The starting design is an 88-residue minibinder against a lasso peptide biosynthesis B2 protein from an unclassified Caulobacter.

Target: MGLVLSDHVHAVAIDADVVFLDVHADVYYCLVGAGEVMAFSSDGSLIMNDPRAADALIEAGLLTVGDPRRTLALPPRATRGLVSRGVGVTPARVARAWRANLRAAAAVEALSFAQLIDLVSQDAPSLNAMTAERIGASALEREAARFARQAAWLPRDGVCLMRSLQQLFYLRAYGFRPNWVFGVRTWPFQAHCWLQAGTTVLDDTVEHVSAYAPILAI

Starting design: VKRFYRDGDIPSDRFVFIYFLRYDGELNILIVTVEFDDDSVDVDAEYDGEDSEPEIEVDIEDDDDTRTVTIRVFVGDNVLELVFIIRR

Here is the predicted structure of the unmutated complex.
């Protein structure tokens, strides 16, 4: 048994730093210059070169002693934006977009971050999800564009969490399962989230999301 | 419970920065906690080195629709600068 990330803790290395996200505490930790004291092994375990650093991270709840576990895979880095024009918006689609907006607003108001992640994770991809996504990629992008055309008619705010969740619920109502991606950057620290299908960003630009290192995807 | 993830927005109310500083072969740990509450920001710094105490400077600048919070922590000859940009 060795050192591993605690349950519900995700991490990404950015330059010399490591950022942790504790989903349960809804807290971001930035380990400045972490490359001096730690390294990640390919099996998901961690190597610490100083016992005081290890003890501090265990005491913070970021690391624990255990066996490496599978974590949710991150999608490939984004390379394309959405190019579809989103033709074919129907009254049924308008109704579903409004329902998705209402559902997202209710969820954000009522649920903790951990509960939101659990809610979305309940429909995680099955064994055949990669094959299904490949077959439906054009259809997914067209439907995402239809939602985007409706955005001016919907009660939305500019918060990336609410914006991405609204479109996620809409797309799931049509059977599509894009990734909900959370990314971070340092100096200054910022967090952002977006929807991605394969290498295509659905609700943002490639230029914008490329400034962030993905830390969690579901 | 509210969570905000927007461009230039702070995604949560509490951030912890951990610094490992070497002094004379020993590893010292500086922990800076930043917590936002409505119109205020609370900053705490804990350092386990025996010969320095952290000093904190906070500068807040408001613009039309943003607030920039600059936090400087001084420990010996080291200076840490943290910048947060908050949409109001």
């Amino acid at each position: 048994m060795g050192l591993v990330l605690s349950d519900h803790v995700h991490a990404v290395a950015i330059d010399a730093d490591v950022v942790f996200l504790d989903v349960h505490a809804d807290v971001y930790y930035c380990l400045v210059g972490a490359g001096e004291v730690m390294a990640f092994s390919s099996d998901g375990s961690l190597i610490m070169n100083d016992p005081r650093a290890a003890d501090a991270l265990i005491e913070a709840g970021l690391l624990t002693v255990g066996d490496p576990r599978r974590t949710l895979a991150l999608p490939p880095r984004a390379t394309r934006g959405l190019v579809s024009r989103g033709v074919g918006v129907t009254p049924a689609r308008v109704a579903r977009a409004w329902r998705a907006n209402l559902r997202a607003a209710a969820a954000v108001e009522a649920l903790s971050f951990a509960q939101l992640i659990d809610l979305v994770s309940q429909d995680a991809p099955s064994l055949n999800a990669m094959t299904a996504e490949r077959i439906g990629a054009s259809a997914l992008e067209r439907e995402a564009a239809r939602f985007a055309r409706q955005a001016a008619w919907l009660p939305r705010d500019g918060v990336c969490l609410m914006r991405s969740l609204q479109q996620l619920f809409y797309l799931r109502a049509y059977g599509f399962r894009p990734n909900w991606v959370f990314g971070v950057r340092t100096w200054p620290f910022q967090a952002h989230c977006w929807l991605q299908a394969g290498t295509t960003v659905l609700d943002d630009t490639v230029e914008h999301v490329s400034a962030y290192a993905p830390i969690l995807a579901i | 419970v509210k969570r905000f993830y927007r461009d230039g927005d702070i995604p949560s109310d509490r951030f912890v920065f951990i610094y490992f500083l070497r002094y004379d072969g020993e590893l010292n740990i500086l922990i800076v906690t930043v917590e936002f509450d409505d119109d205020s920001v609370d900053v705490d710094a804990e350092y386990d080195g025996e010969d320095s105490e952290p000093e904190i400077e906070v500068d807040i600048e408001d613009d039309d629709d943003t607030r920039t919070v600059t936090i400087r922590v001084f420990v010996g000859d080291n200076v840490l600068e943290l910048v947060f940009i908050i949409r109001r």

The binder's first strand pairs with a target strand, Val16 and Ile18 making backbone hydrogen bonds along the target's Tyr28, Cys30 and Val32. Binder Phe15, Phe17, Tyr19 and Phe20 pack around this seam, while Arg22 and Asp48 form salt bridges with target Asp50 and Arg52, respectively. All structures and outcomes here are computed, and none has been checked by experiment. Substitutions are always in the binder, and each variant is built on and compared with the best so far, the working design.

## Variant 1

We change phenylalanine 17 to leucine, isoleucine 18 to lysine and phenylalanine 20 to asparagine. The originals touch target Cys30, Leu31 and Val32, with Phe20 also reaching Val37 and Ala53. The predicted call is much reduced binding. No reliable pose emerges, plausibly because charged and polar groups suit this hydrophobic surface poorly.

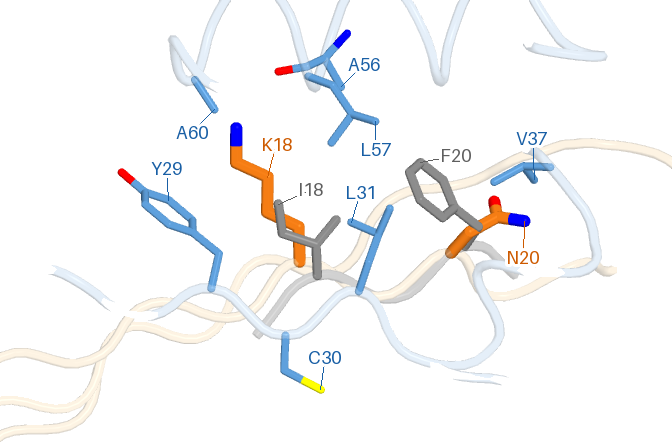
Isoleucine 18 to lysine and phenylalanine 20 to asparagine, overlaid on the starting pose near target Leu31 and Val37, with old side chains gray, new ones orange and target residues blue. In every panel, a dashed line is a polar contact in that particular model; some don't hold up in repeat predictions, and the text doesn't count them.

## Variant 2

Arginine 3 to histidine and phenylalanine 4 to threonine alter residues without steady contacts; phenylalanine 20 to histidine replaces the ring against target Leu31, Val37 and Ala53. Modelling places this below the working design. The pose shifts, and His3 meets target Trp187, but His20 misses Val37, perhaps being too polar for that patch.

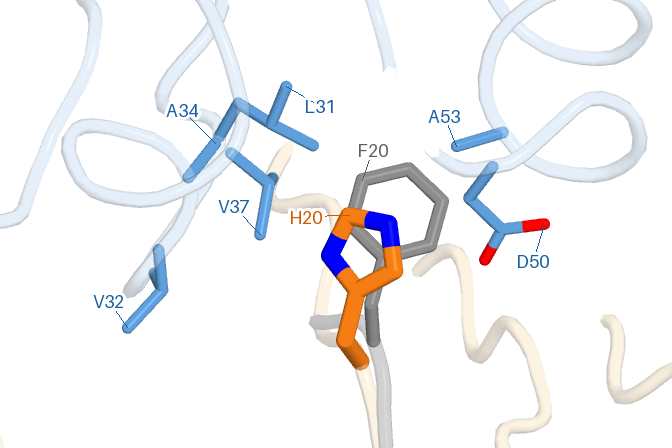
Phenylalanine 20 to histidine, with target Leu31, Val37 and Ala53.

## Variant 3

Phenylalanine 20 to serine comes with aspartate 7 to glutamine and glycine 8 to tyrosine. Asp7 only grazes target Tyr212, and Gly8 has no regular partner. The result is a large predicted affinity loss. The binder finds no dependable pose; tiny, polar serine probably leaves Phe20's hydrophobic patch uncovered, though the loop substitutions may contribute.

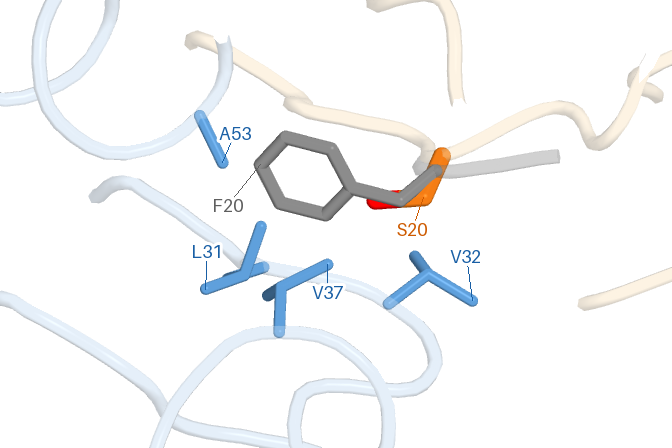
Phenylalanine 20 to serine, with target Leu31, Val37 and Ala53.

## Variant 4

This variant combines lysine 2 to glutamate, phenylalanine 17 to leucine and phenylalanine 20 to valine. Lys2 is free, while the rings cover target Cys30 and the Leu31 patch. Binding is expected to weaken. Leu17 still meets Cys30, but Val20 keeps only Val37, so hydrophobicity alone may not suffice.

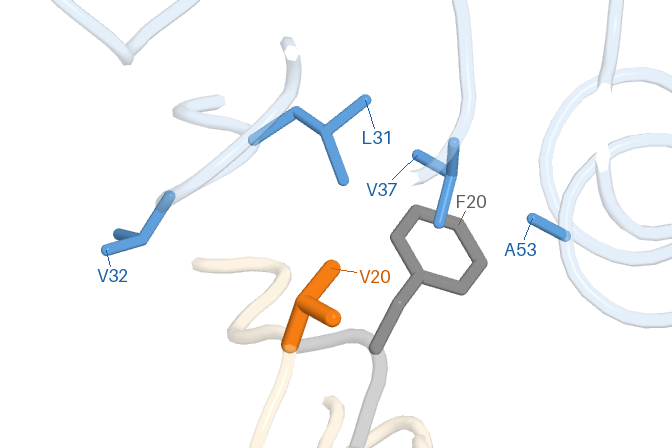
Phenylalanine 20 to valine, with target Leu31, Val37 and Ala53.

## Variant 5

Isoleucine 10 to methionine and aspartate 13 to asparagine change loop residues with no lasting target contact. Computed binding is tighter, and this becomes the working design. Met10 packs against target Ala191, perhaps helped by its longer, flexible side chain. Asn13 stays free, although removing a charge could also matter.

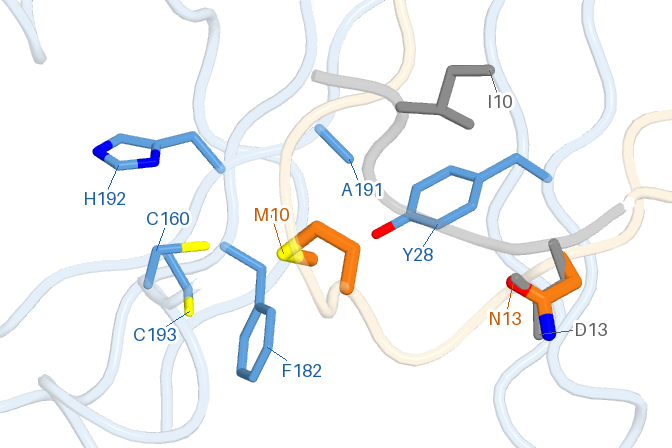
Isoleucine 10 to methionine and aspartate 13 to asparagine, overlaid on the new pose near target Tyr28 and Ala191.

## Variant 6

Next come glycine 8 to glutamate, isoleucine 18 to leucine and leucine 27 to isoleucine. Gly8 is unengaged, Ile18 lies against target Leu31, and Leu27 touches target Asp50 and makes a backbone hydrogen bond to Arg52. The prediction is reduced binding. Glu8 brushes target Val159 and Cys160, and Leu18 preserves the strand pairing. Ile27 loses the Arg52 bond, a possible cause.

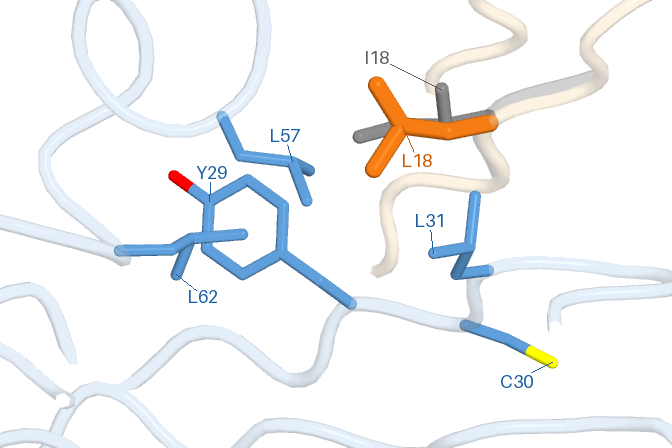
Isoleucine 18 to leucine, with target Tyr29, Cys30 and Leu31.

## Variant 7

Glycine 8 to glutamate returns with arginine 14 to asparagine and leucine 82 to isoleucine. Only Arg14 has a steady partner, target Val27. Modelling ranks this above the working design, so all three are kept. In a shifted pose, Asn14 retains Val27 and adds a backbone hydrogen bond to target Tyr28, which may help by extending the strand pairing. Glu8 and Ile82 only skim the target.

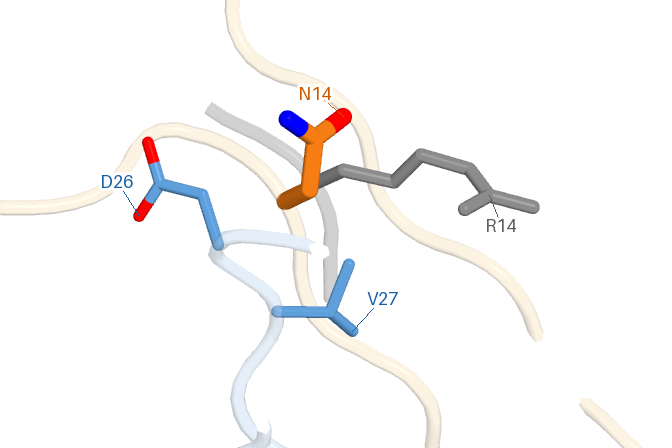
Arginine 14 to asparagine, with target Asp26 and Val27.

## Variant 8

We try leucine 27 to isoleucine, asparagine 28 to arginine and arginine 87 to phenylalanine. Leu27 bonds to target Arg52, Asn28 grazes it, and Arg87 is free. Predicted affinity falls. Arg28 finds no partner and Phe87 merely brushes target Gln190. Ile27 again lacks the Arg52 bond, suggesting that branching next to the backbone fits poorly here.

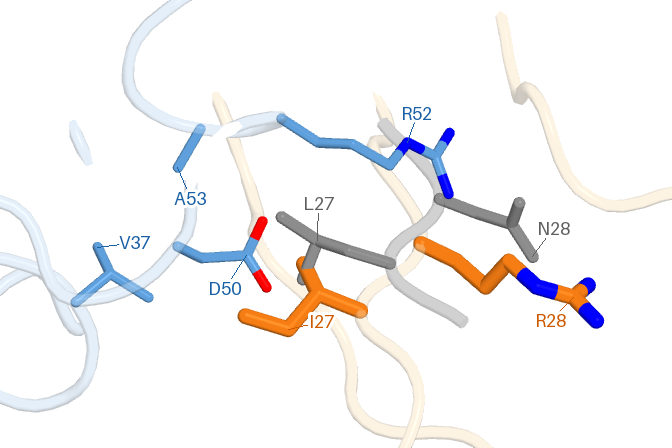
Leucine 27 to isoleucine and asparagine 28 to arginine, with target Asp50 and Arg52.

## Variant 9

Here we make phenylalanine 15 to leucine, phenylalanine 20 to proline and asparagine 28 to arginine. Phe15 touches target Tyr28 and Phe189, Phe20 covers the Leu31 patch, and Asn28 skims Arg52. Binding is expected to strengthen, and the substitutions carry forward.

Leu15 keeps Phe189. Pro20 holds both Leu31 and Val37, so a compact, rigid, nonpolar ring apparently serves. Binder Asp9 gains hydrogen bonds to target Ala191 and Tyr212, and Phe17 reaches target Trp187. These gains may outweigh placing Arg28 beside the like-charged Arg52.

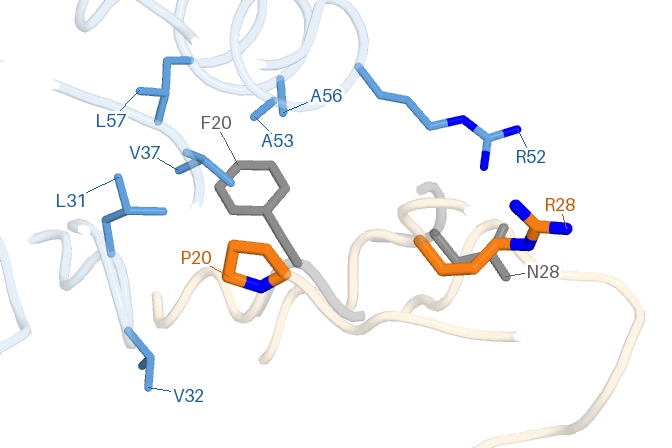
Phenylalanine 20 to proline and asparagine 28 to arginine, with target Leu31, Val37 and Arg52.

## Variant 10

The substitutions are aspartate 7 to tryptophan, aspartate 9 to phenylalanine and phenylalanine 17 to leucine. Asp7 is peripheral, Asp9 hydrogen-bonds to target Ala191, His192 and Tyr212, and Phe17 contacts target Cys30, Trp187 and Phe189. Computed binding is far weaker. The pose moves, leaving Trp7 free, Phe9 against target Cys160 and Leu17 scarcely reaching Cys30. Losing both the polar network and the aromatic packing probably explains the drop.

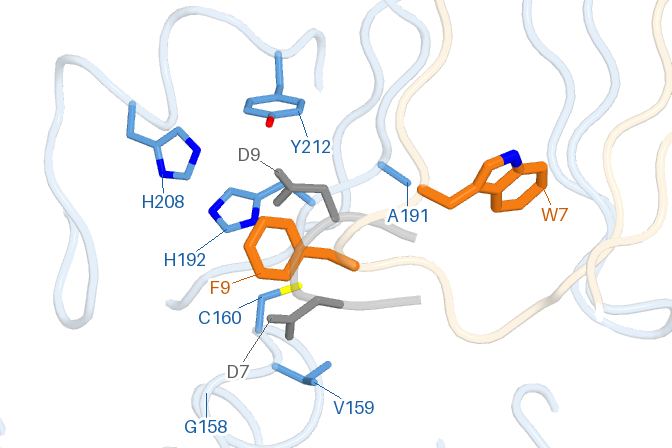
Aspartate 9 to phenylalanine and aspartate 7 to tryptophan, with target Cys160, His192 and Tyr212.

## Variant 11

Leucine 15 to valine shortens a side chain against target Phe189; isoleucine 29 to glycine removes one grazing target Arg52, Ala53 and Ala56. The model calls binding sharply reduced. Val15 touches target Tyr28 and Phe189, but the pose shifts, Gly29 has no partner, and binder Pro20 leaves its patch. Glycine, a poor strand former, may loosen the binder's sheet.

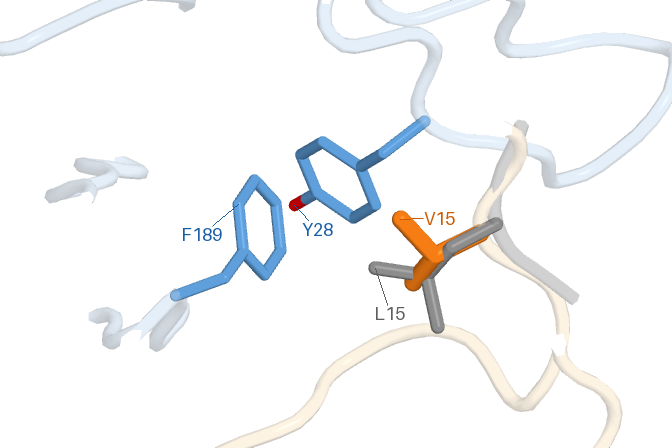
Leucine 15 to valine, with target Tyr28 and Phe189.

## Variant 12

Lysine 2 to glutamate and phenylalanine 4 to leucine accompany arginine 28 to methionine. Lys2 brushes target Val108 and Glu109, Phe4 is free, and Arg28 sits near target Arg52. Modelled binding ranks above the working design, which this variant replaces.

Met28 packs against Arg52, plausibly trading repulsion for contact with arginine's hydrocarbon stem. Glu2 and Leu4 make no steady contacts, but binder Glu8, Pro11 and Arg22 gain interactions with target His192, Phe189 and Glu36, respectively.

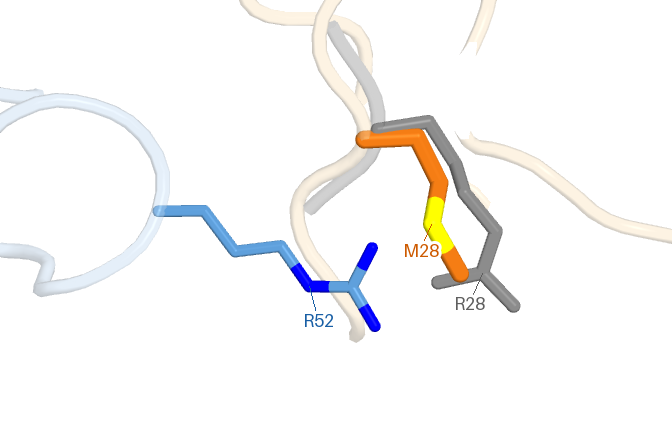
Arginine 28 to methionine, with target Arg52.

## Variant 13

We change valine 1 to tyrosine, glutamate 8 to histidine and valine 16 to tyrosine. Val1 now makes backbone bonds to target Val108 and Leu111 and nestles against Phe113, Leu116 and Leu161. Glu8 forms a salt bridge with target Arg163, and Val16 pairs with the target strand. A loss of affinity is predicted. Tyr16 keeps the pairing, but Tyr1 disengages, perhaps too bulky, and His8 lacks the negative charge for the salt bridge.

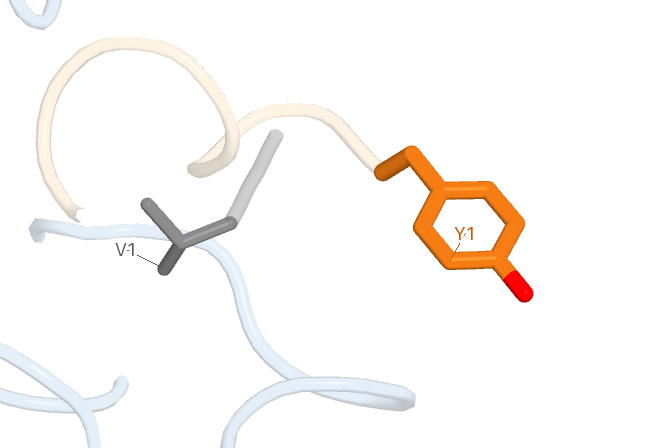
Close-up of valine 1 to tyrosine, overlaid on the variant's pose.

## Variant 14

Asparagine 14 to phenylalanine and phenylalanine 84 to arginine alter light contacts, with target Asp26 to Tyr28 and with Phe189, respectively. Binding is expected to weaken greatly. No trustworthy pose results. Such faint contacts do not explain this, though a charge at position 84 might disturb the binder's fold.

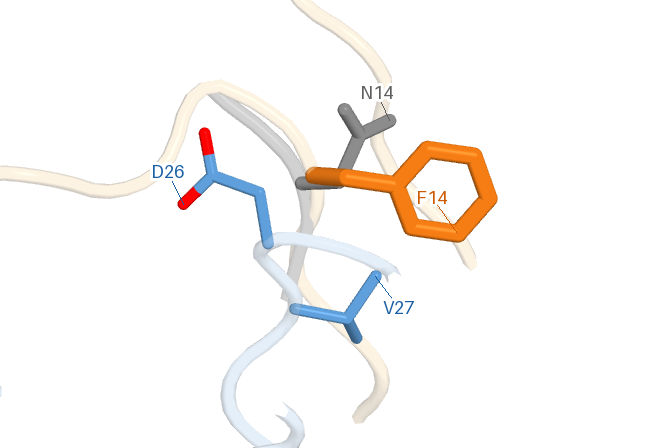
Asparagine 14 to phenylalanine, with target Asp26 and Val27.

## Variant 15

Valine 1 to glycine and tyrosine 19 to alanine trim residues that touch the target's Phe113 patch and Val32, respectively. The computation gives much weaker binding. Ala19 still meets Val32, whereas Gly1 loses even its backbone bonds. Valine's side chain may be what holds the terminus in place.

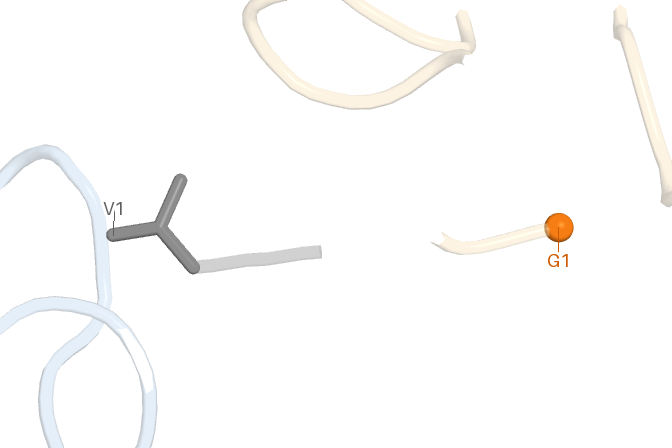
Close-up of valine 1 to glycine, overlaid on the variant's pose.

## Variant 16

This variant carries arginine 3 to glutamine, proline 11 to glutamate and leucine 27 to isoleucine. Arg3 forms a salt bridge with target Asp26, Pro11 sits against target Tyr28, Phe189 and Ala191, and Leu27 contacts target Val37, Asp50 and Arg52. Predicted binding is reduced. The pose shifts: Gln3 is unpaired, Glu11 only grazes target Val159, Ile27 keeps just Asp50, and binder Val1 loses its backbone bonds. Any of these losses could contribute.

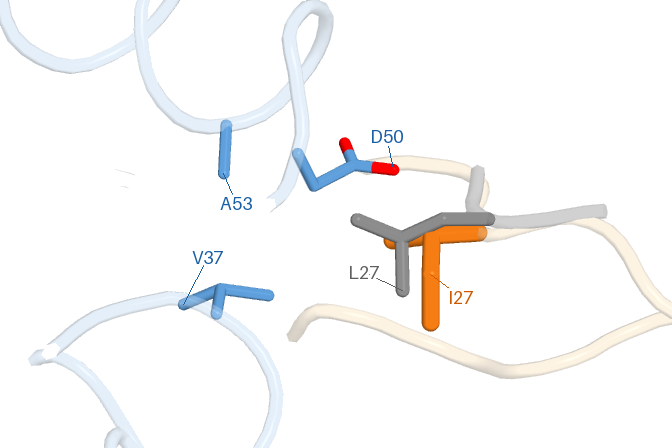
Leucine 27 to isoleucine, with target Val37, Asp50 and Ala53.

## Variant 17

Valine 1 to glycine recurs with proline 11 to threonine and valine 16 to threonine. The originals touch target Phe113, Phe189 and Tyr29, respectively, among others. Modelling puts this far below the working design. Thr16 keeps the pairing, and Thr11 hydrogen-bonds to target Tyr28 but leaves Phe189. Gly1 detaches again, a likely contributor, and binder Arg3 and Arg22 lose their salt bridges.

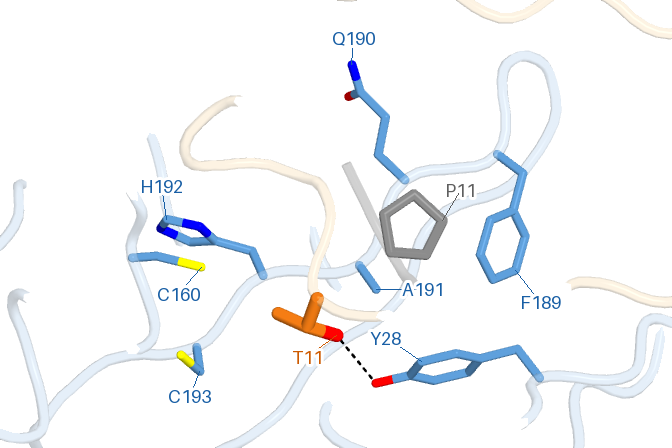
Proline 11 to threonine, with target Tyr28, Phe189 and Ala191.

## Variant 18

Aspartate 9 to glutamate, methionine 10 to leucine and glutamate 81 to aspartate are all conservative. Asp9 hydrogen-bonds to target Ala191, His192, His208 and Tyr212; Met10 and Glu81 skim target Ala191 and Trp187, respectively. Predicted affinity declines. The light contacts persist, but Glu9 loses the hydrogen bonds, suggesting that side-chain length matters as well as charge.

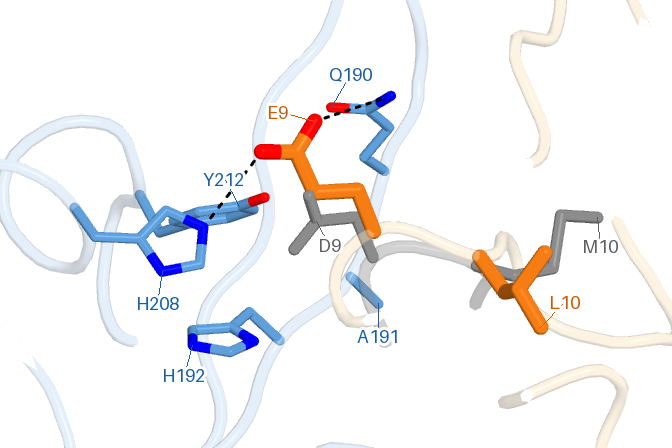
Aspartate 9 to glutamate and methionine 10 to leucine, with target Ala191, His192, His208 and Tyr212.

## What the target favors

Variant 12 is the best overall. It accumulates the substitutions of variants 5, 7 and 9 with its own, has a confidently modelled interface, and is predicted to bind far better than the start.

Final design: VERLYRDEDMPSNNLVFIYPLRYDGELMILIVTVEFDDDSVDVDAEYDGEDSEPEIEVDIEDDDDTRTVTIRVFVGDNVLEIVFIIRR

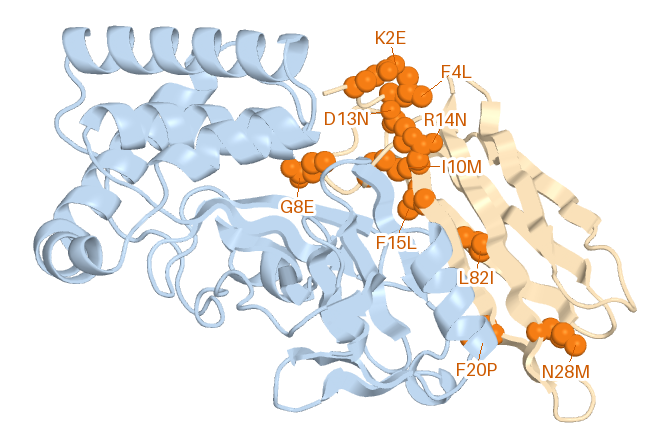
The final complex, with the target pale blue, the binder pale orange and side chains that differ from the start as orange spheres.

Because substitutions came in groups, preferences at single positions remain inferences. The predictions favor preserving the backbone pairing of binder positions 16 and 18, flanked by nonpolar side chains: phenylalanine at 17 against target Trp187 and Phe189, and proline at 20 against target Leu31 and Val37. In the binder's opening loop, they favor valine at 1 and proline at 11 for hydrophobic patches, glutamate at 8 for target Arg163, and the shorter aspartate at 9 for target His192, His208 and Tyr212. Around target Arg52, they favor leucine at 27, uncharged methionine at 28 and isoleucine at 29.

They argue against polar residues at 20, leucine at 17, isoleucine at 27, glycine at 1 or 29, and larger side chains at 1 or 9.